The target is PhnG from Clostridium, a protein of the phosphonate C-P lyase system. The site considered here is largely helical and brings together two stretches of the chain, one near the N-terminus and one toward the C-terminus.

Target sequence: MDRKKRTEILIRGNKNLHIELAEQIKSKYKINVVEEPENGLVMIKMRETAKRELFYLGEVLVTEAKVSINGTLGMGIVVGDNEELALNLAIIDCAYKCNFEETLCWNTLLTKEAIEINKKEFKEASKILKTKVDFRTMDV

Starting nanobody: EVQLVESGGGLVQAGGSLRLSCAASGSISDDDVLGWYRQAPGKQRVVVASILSEDITDYSNSVKGRFTISRDNAKNTVYLQMNSLKPEDTAVYYCWLMTSNFERYWGQGTQVTVSS

Predicted structure:
């Protein structure tokens, strides 16, 4: 499972999943916090069609954390004020980069949560799909 | 609350086989994740295997190809078939269940001893 997909699952899913995965690593490995969870602002670039090249600067609050295990750097960034998730994303990122054995048994947990996220999105979409059902999306 | 009770542990010679069973109180949902951990003397508890469905399973590298996890929801039971056992497989084996709310439950453990 690639980094983008697992990160989406961990952000959109039940918070206890990222807590559980991070705890498996924290209980076994020494984690060096390189950058404590910290709020920052990310600029949003917007294009104004009337002016063509005018950029409106919007800002979104993010939380970013960086950790190191055995000299390998892991990073977590999330929209909003969520220090725990940012730190746990950094720890999880580091665990995958180190190829720790724990990551080999995480596929079951991540796949289960991906299924739960998809069920929730299907329920929201079914309120609109009175004449159509996309079984190709649900039949996996 | 879910209670988990392991059985099937014991003494076995190296190269032998053993089958662990874990019975859960109440019904096991298809959404529950079940698994096995083990703890050798003086060591931390480590993951062995986990299962969501017959097609969605995970194993630690030390047991791949030798151990097989399976579940029977009608019997509220998870199994660990352990083949080609080695002395380093000696540990207390714990059944483990995670609910859809990510609540974790542990069994009391069953001793597996592999003699050389």
């Amino acid at each position: 499972m690639d980094r983008k997909k697992r990160t989406e699952i961990l952000i959109r899913g039940n918070k206890n999943l990222h807590i559980e995965l991070a705890e498996q690593i924290k209980s076994k490995y020494k984690i060096n916090v390189v950058e404590e969870p910290e709020n920052g602002l990310v600029m949003i670039k917007m294009r104004e069609t009337a002016k063509r090249e005018l950029f409106y600067l919007g800002e979104v609050l993010v939380t970013e954390a960086k950790v190191s295990i055995n000299g390998t750097l892991g990073m977590g960034i999330v929209v909003g004020d969520n220090e725990e998730l940012a730190l746990n994303l950094a720890i999880i990122d580091c665990a995958y980069k180190c190829n720790f054995e724990e990551t080999l048994c995480w596929n079951t947990l991540l796949t289960k949560e991906a299924i739960e996220i998809n069920k929730k999105e299907f329920k929201e979409a079914s309120k609109i799909l009175k004449t159509k059902v996309d079984f190709r999306t649900m039949d996996v | 609350e879910v209670q988990l009770v392991e059985s099937g542990g014991g003494l076995v010679q190296a190269g032998g086989s053993l089958r662990l069973s874990c019975a859960a109180s109440g019904s096991i949902s298809d959404d529950d994740v079940l698994g096995w951990y083990r703890q050798a003397p003086g060591k931390q508890r480590v993951v062995v295997a986990s299962i969501l469905s017959e097609d969605i399973t995970d194993y630690s590298n030390s047991v791949k190809g030798r151990f097989t996890i399976s579940r029977d929801n009608a019997k509220n039971t998870v199994y660990l078939q352990m083949n080609s056992l080695k002395p380093e497989d000696t540990a207390v084996y714990y059944c483990w269940l995670m609910t859809s709310n990510f609540e974790r439950y542990w069994g009391q453990g069953t001793q597996v001893t592999v003699s050389s």

Every structure and every effect on binding described here is computed, not measured. Residues are numbered sequentially along each chain, not by an antibody scheme.

In the starting model, the binder's CDR2 lies against the target helix around Thr108, CDR1 reaches toward Lys112 and Lys119, and CDR3 spans the gap to Asn16 and Glu20. Each round applies its swaps to the incumbent, the best design so far.

For the S50R and D58T variant of the first round, predicted binding deteriorates sharply. In the incumbent, the binder's Ser50 and Asp58 both hydrogen-bond to target Thr108, and Asp58 also engages the backbone of Asn107 and Thr108. The variant cannot be placed reliably, so crowding by arginine and loss of the carboxylate's bonds are only possible causes.

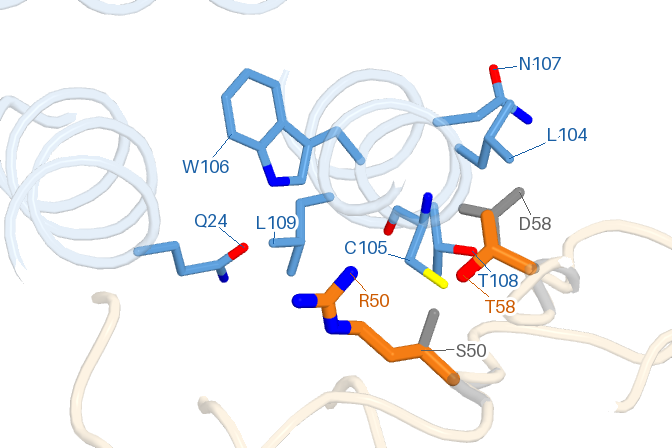
S50R and D58T, laid onto the earlier pose near target Cys105, Asn107 and Thr108, with old side chains gray, new ones orange and target residues blue. Only one of the repeated predictions is pictured each time, with dashes for its possible hydrogen bonds; the description keeps to bonds found in a majority of the models.

With the starting design still the baseline, D31N with S50F greatly lowers predicted affinity. The binder's Asp31 forms a salt bridge with target Lys119, although it also lies near the like-charged Glu116. Asparagine removes that charge, while phenylalanine replaces the Ser50 hydroxyl with a bulky ring. No dependable pose emerges, but suspicion again falls on enlarging position 50.

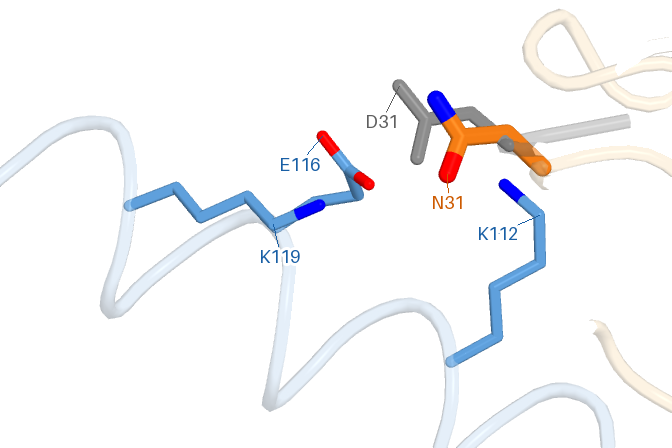
D31N beside target Lys112, Glu116 and Lys119.

The I51V, Y59S and N101T variant's computed affinity decreases. In CDR2, Ile51 and Tyr59 only graze the target, whereas Asn101 in CDR3 makes a backbone hydrogen bond with target Asn16. The variant's placement is uncertain, and the contacts do not reveal which swap is responsible.

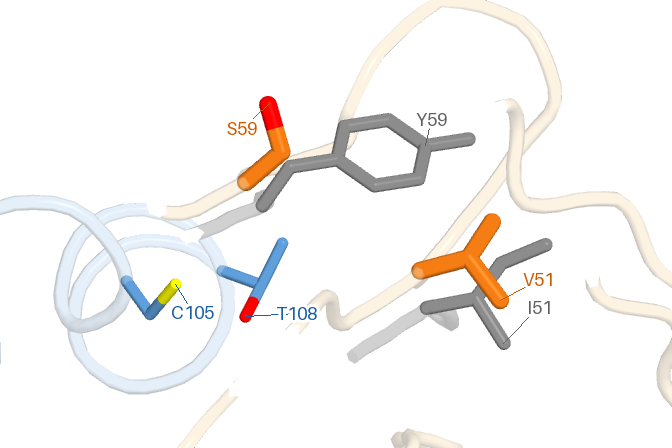
Y59S and I51V near target Cys105 and Thr108.

For I51W with F102A, binding is expected to deteriorate severely. The binder's Phe102 rests against target Asn14, Asn16, Leu17 and Glu113, linking both stretches of the site. Alanine could hardly fill that space, and tryptophan might distort CDR2, though both ideas are inferences made without a trustworthy pose.

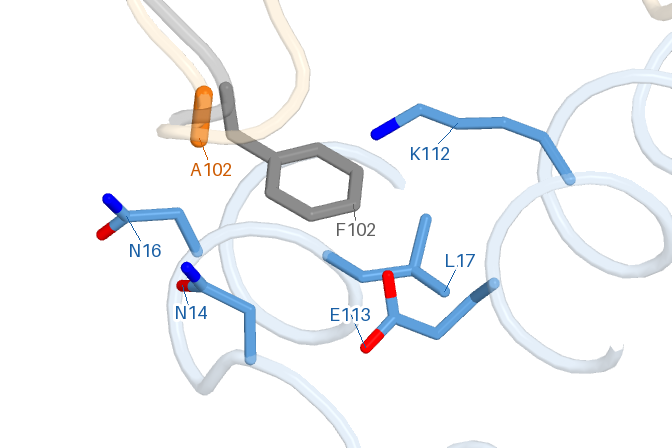
F102A, laid onto the earlier pose among target Asn14, Asn16, Leu17 and Glu113.

Against the same incumbent, D31N with D58I lowers modelled affinity steeply. Both swaps remove a carboxylate, one paired with target Lys119 and the other beside Asn107 and Thr108. The model finds no convincing arrangement, perhaps in part because isoleucine cannot make aspartate's side-chain hydrogen bonds.

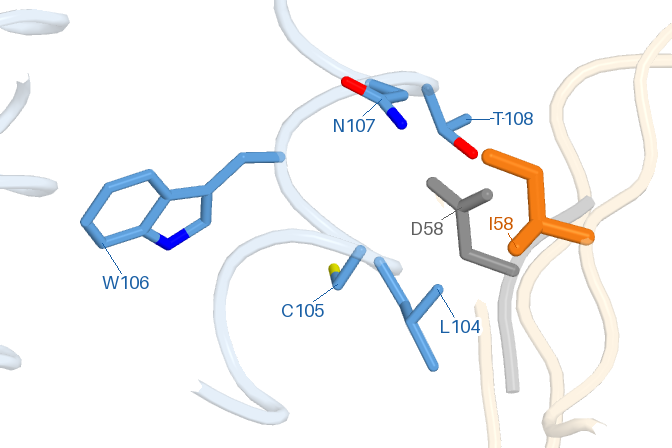
D58I beside target Leu104, Cys105, Asn107 and Thr108.

The D31T and I56V variant's predicted affinity increases greatly, and it becomes the incumbent. The binder's Thr31 gives up the Lys119 salt bridge, but escapes the like charge of Glu116 and makes a backbone hydrogen bond with target Lys112. Val56 keeps isoleucine's contacts with target Thr108 and Thr111. In CDR3, Asn101 gains hydrogen bonds to Asn14 and Asn16, and Phe102 reaches Leu109. Relief of repulsion may let the loops settle, although neither swap is tested alone.

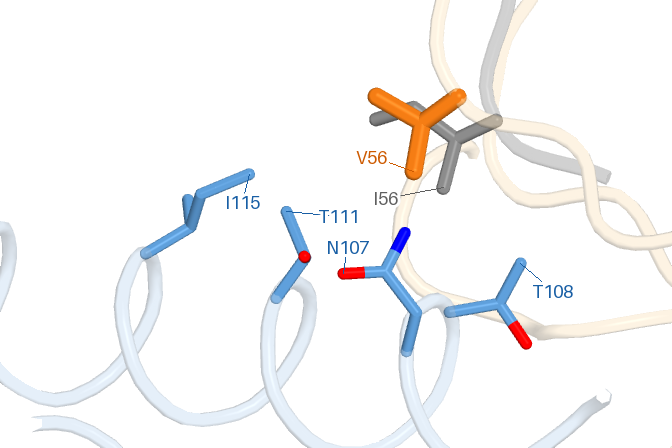
I56V near target Thr108, Thr111 and Ile115.

For the I51L and F102Y variant, predicted binding deteriorates markedly, and the nanobody adopts a different pose. Its Tyr102 touches target Leu17 and Glu20, abandoning phenylalanine's contacts with Asn14, Asn16, Leu109, Lys112 and Glu113. Position 51 loses its faint contact with Thr108. Either swap could underlie the shift.

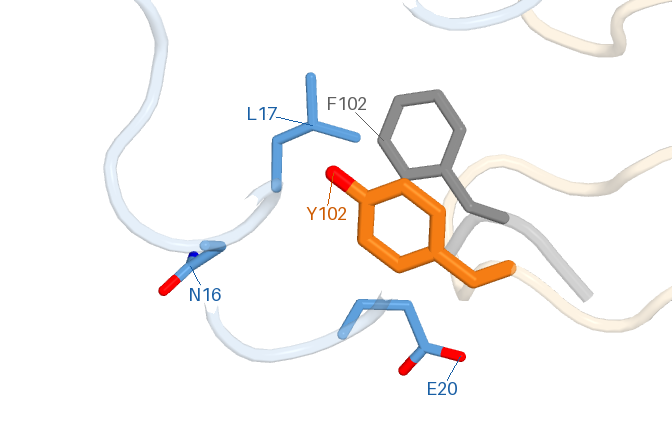
F102Y near target Asn16, Leu17 and Glu20, with the old binder laid onto the new pose.

Relative to the incumbent, D32E, S50F and S100R together lower computed affinity by a wide margin. The binder's Asp32 and Ser100 have only glancing contacts to lose, but Ser50 hydrogen-bonds to target Thr108. The variant has no reliable pose, and its result is consistent with too little room for a ring at position 50.

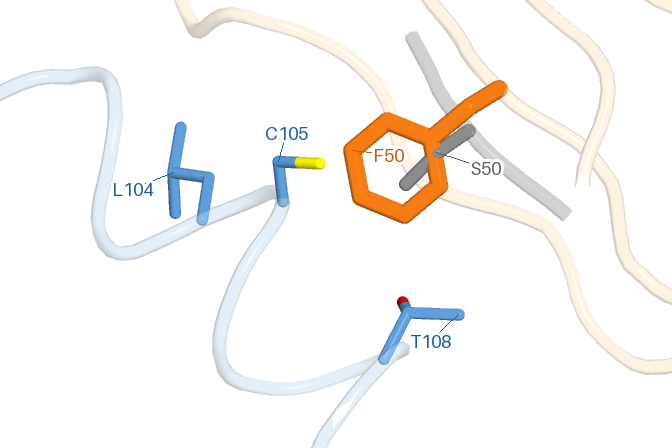
S50F facing target Leu104, Cys105 and Thr108.

The T31D, S100R and N101S variant's expected affinity decreases. The binder's restored Asp31 again approaches target Glu116, and the shorter Ser101 loses asparagine's hydrogen bonds to Asn14 and Asn16. Phe102 also withdraws from Leu109 and Lys112. A backbone hydrogen bond between Arg100 and target Lys112, and a new contact from framework Val46 to target Glu101, apparently fail to compensate.

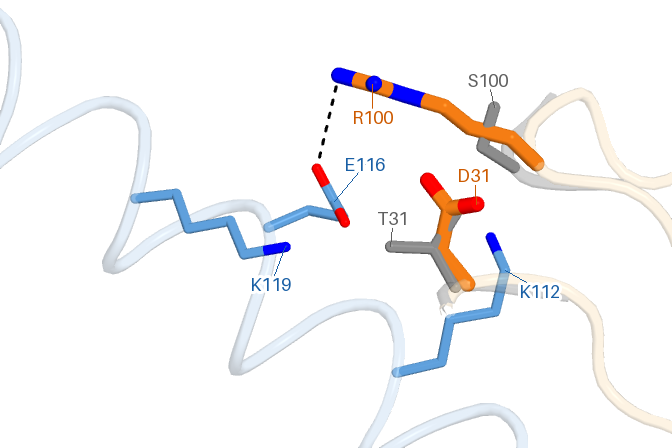
T31D and S100R near target Lys112, Glu116 and Lys119.

For S50L with L52P, modelled binding deteriorates drastically. Leucine cannot reproduce the hydrogen bond from Ser50 to target Thr108, and proline replaces a side chain that lies against target Thr111 and Lys112. Proline may also strain the CDR2 backbone, but the complex is too uncertain to show this.

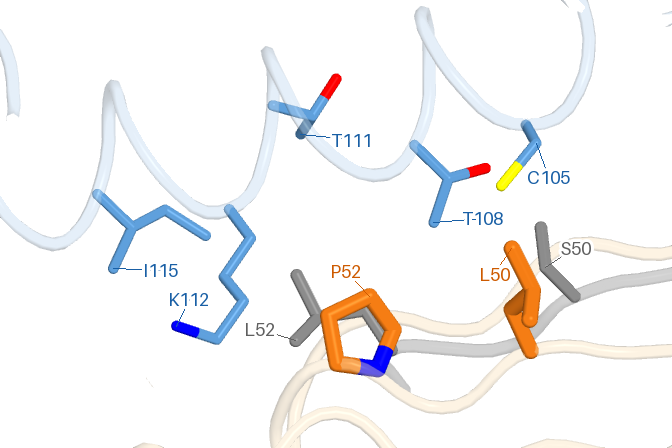
L52P and S50L along target Thr108, Thr111 and Lys112.

With the incumbent as the baseline, L52F, D58N and R104Y strongly lower predicted affinity. Tyrosine cannot sustain the salt bridge from the binder's Arg104 to target Glu20, asparagine neutralizes position 58, and phenylalanine adds bulk beside target Lys112. Without a credible pose, these possible costs cannot be separated.

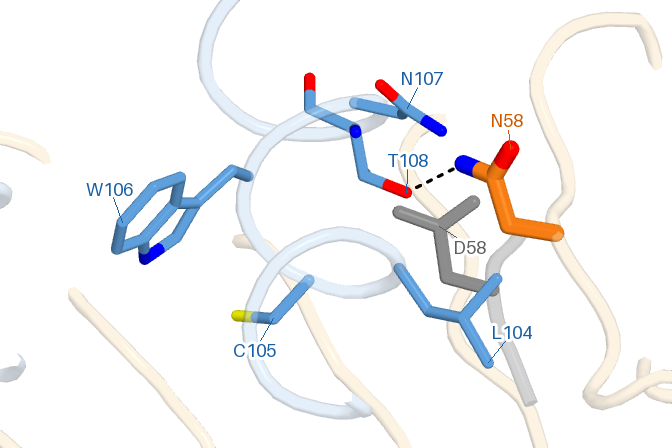
D58N beside target Leu104, Asn107 and Thr108.

The D58E and F102Y variant's computed affinity increases, and both swaps are carried forward. The binder's Tyr102 retains most of phenylalanine's packing and adds hydrogen bonds to target Lys112 and Glu113. Glu58 keeps the negative charge and touches Leu104 and Asn107, although aspartate's hydrogen bonds disappear. Nearby, Ser50 gains packing against target Thr108, while Leu52 leaves Thr111. The tyrosine's bonds plausibly contribute, which suggests that its earlier setback depended on the accompanying I51L or on the absence of D58E.

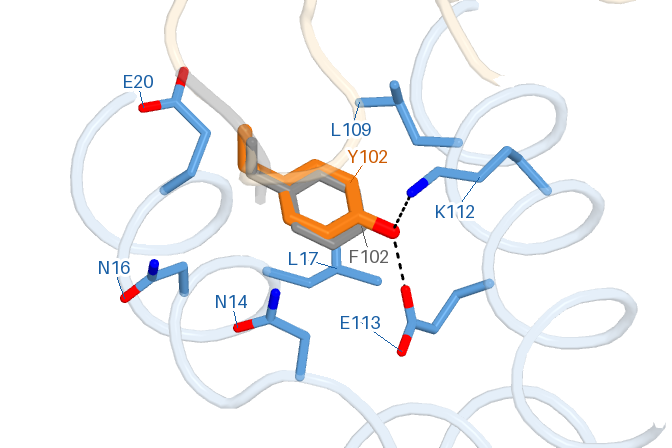
F102Y among target Asn14, Leu17, Lys112 and Glu113.

For the Y59V and M98L variant, binding is predicted to deteriorate sharply. The binder's Leu98 contacts target Glu20 and Leu109, as methionine does. Val59 loses a marginal contact with target Leu104, and Tyr102 stops packing against Lys112. These small differences do not explain so large a decline.

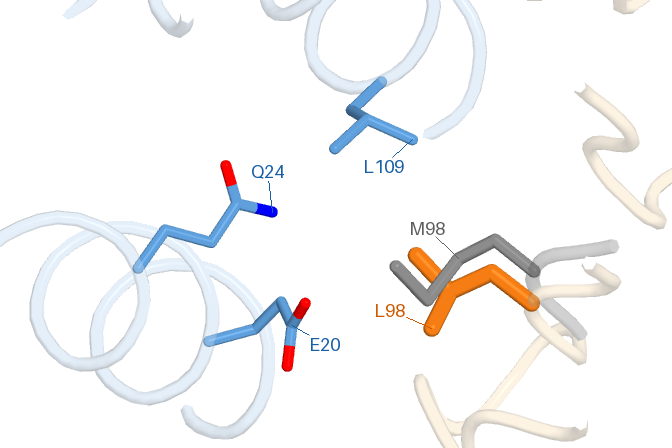
M98L near target Glu20, Gln24 and Leu109.

Compared with the incumbent, S29F, M98S and S100D raise modelled affinity, and all are retained. The binder's position 29 has no stable target contact before or after, and Asp100 preserves the backbone hydrogen bond with Lys112. Ser98 leaves target Glu20 and only brushes Leu109, but the binder's Arg104 and Trp96, respectively, now pack against those residues. Val56 loses its contact with Thr108. The smaller residue at 98 may let its neighbours approach, and Asp100 may suit the nearby lysine's charge, but neither effect is isolated.

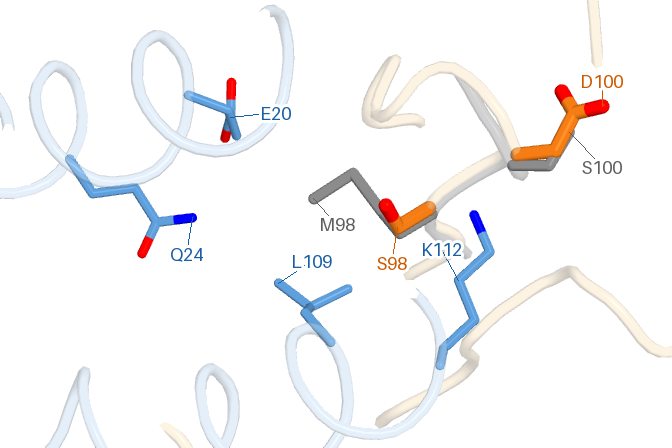
S100D and M98S near target Glu20, Leu109 and Lys112.

The D100G, N101F and Y102F variant's predicted affinity decreases greatly. The swaps strip CDR3 of the amide facing target Asn14 and Asn16 and the hydroxyl facing Lys112 and Glu113, while glycine may loosen the loop. No reliable pose results, so lost hydrogen bonding is a likely but unconfirmed explanation.

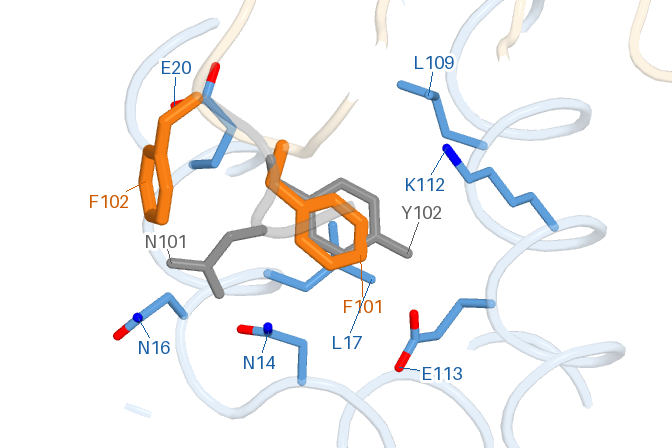
Y102F and N101F near target Asn14, Asn16, Lys112 and Glu113.

The best design overall carries S29F, D31T, I56V, D58E, M98S, S100D and F102Y. It is predicted to bind far better than the starting nanobody, through a confidently modelled interface.

Final sequence: EVQLVESGGGLVQAGGSLRLSCAASGSIFDTDVLGWYRQAPGKQRVVVASILSEDVTEYSNSVKGRFTISRDNAKNTVYLQMNSLKPEDTAVYYCWLSTDNYERYWGQGTQVTVSS

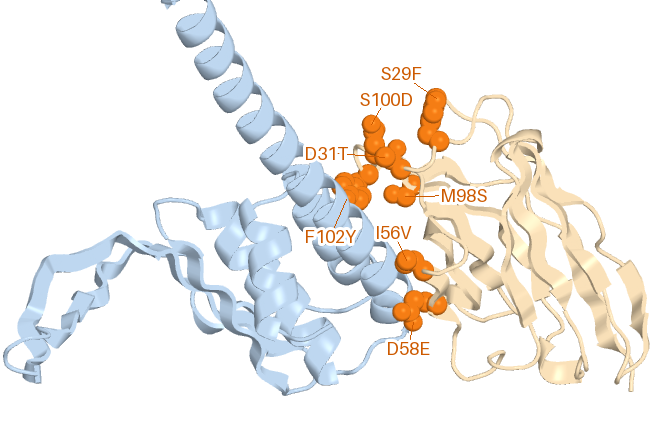
The whole final complex, with the target pale blue, the binder pale orange and side chains that differ from the start as orange spheres.

The predictions favor a binder whose CDR3 joins the two stretches of the site through both packing and polar contacts. Asn101 supplies an amide for target Asn14 and Asn16, Tyr102 lays a ring against Leu17 and Leu109 while hydrogen-bonding to Lys112 and Glu113, and Arg104 offers a positive charge to Glu20. Trp96 covers target Cys105 and Leu109, with a small residue nearby at 98. Along the helix bearing Thr108, the favored binder has a small hydroxyl side chain at 50, an acidic one at 58, and moderate aliphatic groups at 33, 47, 52 and 56. Neutral threonine appears preferable to aspartate at 31, near target Glu116.

The predictions disfavor variants that enlarge Ser50, neutralize position 58, replace Asn101 or remove the ring at 102. Those altering Ile51 or Tyr59 also fare poorly, although these residues scarcely meet the target. Because every round combines swaps, these preferences are inferences from the combinations tried.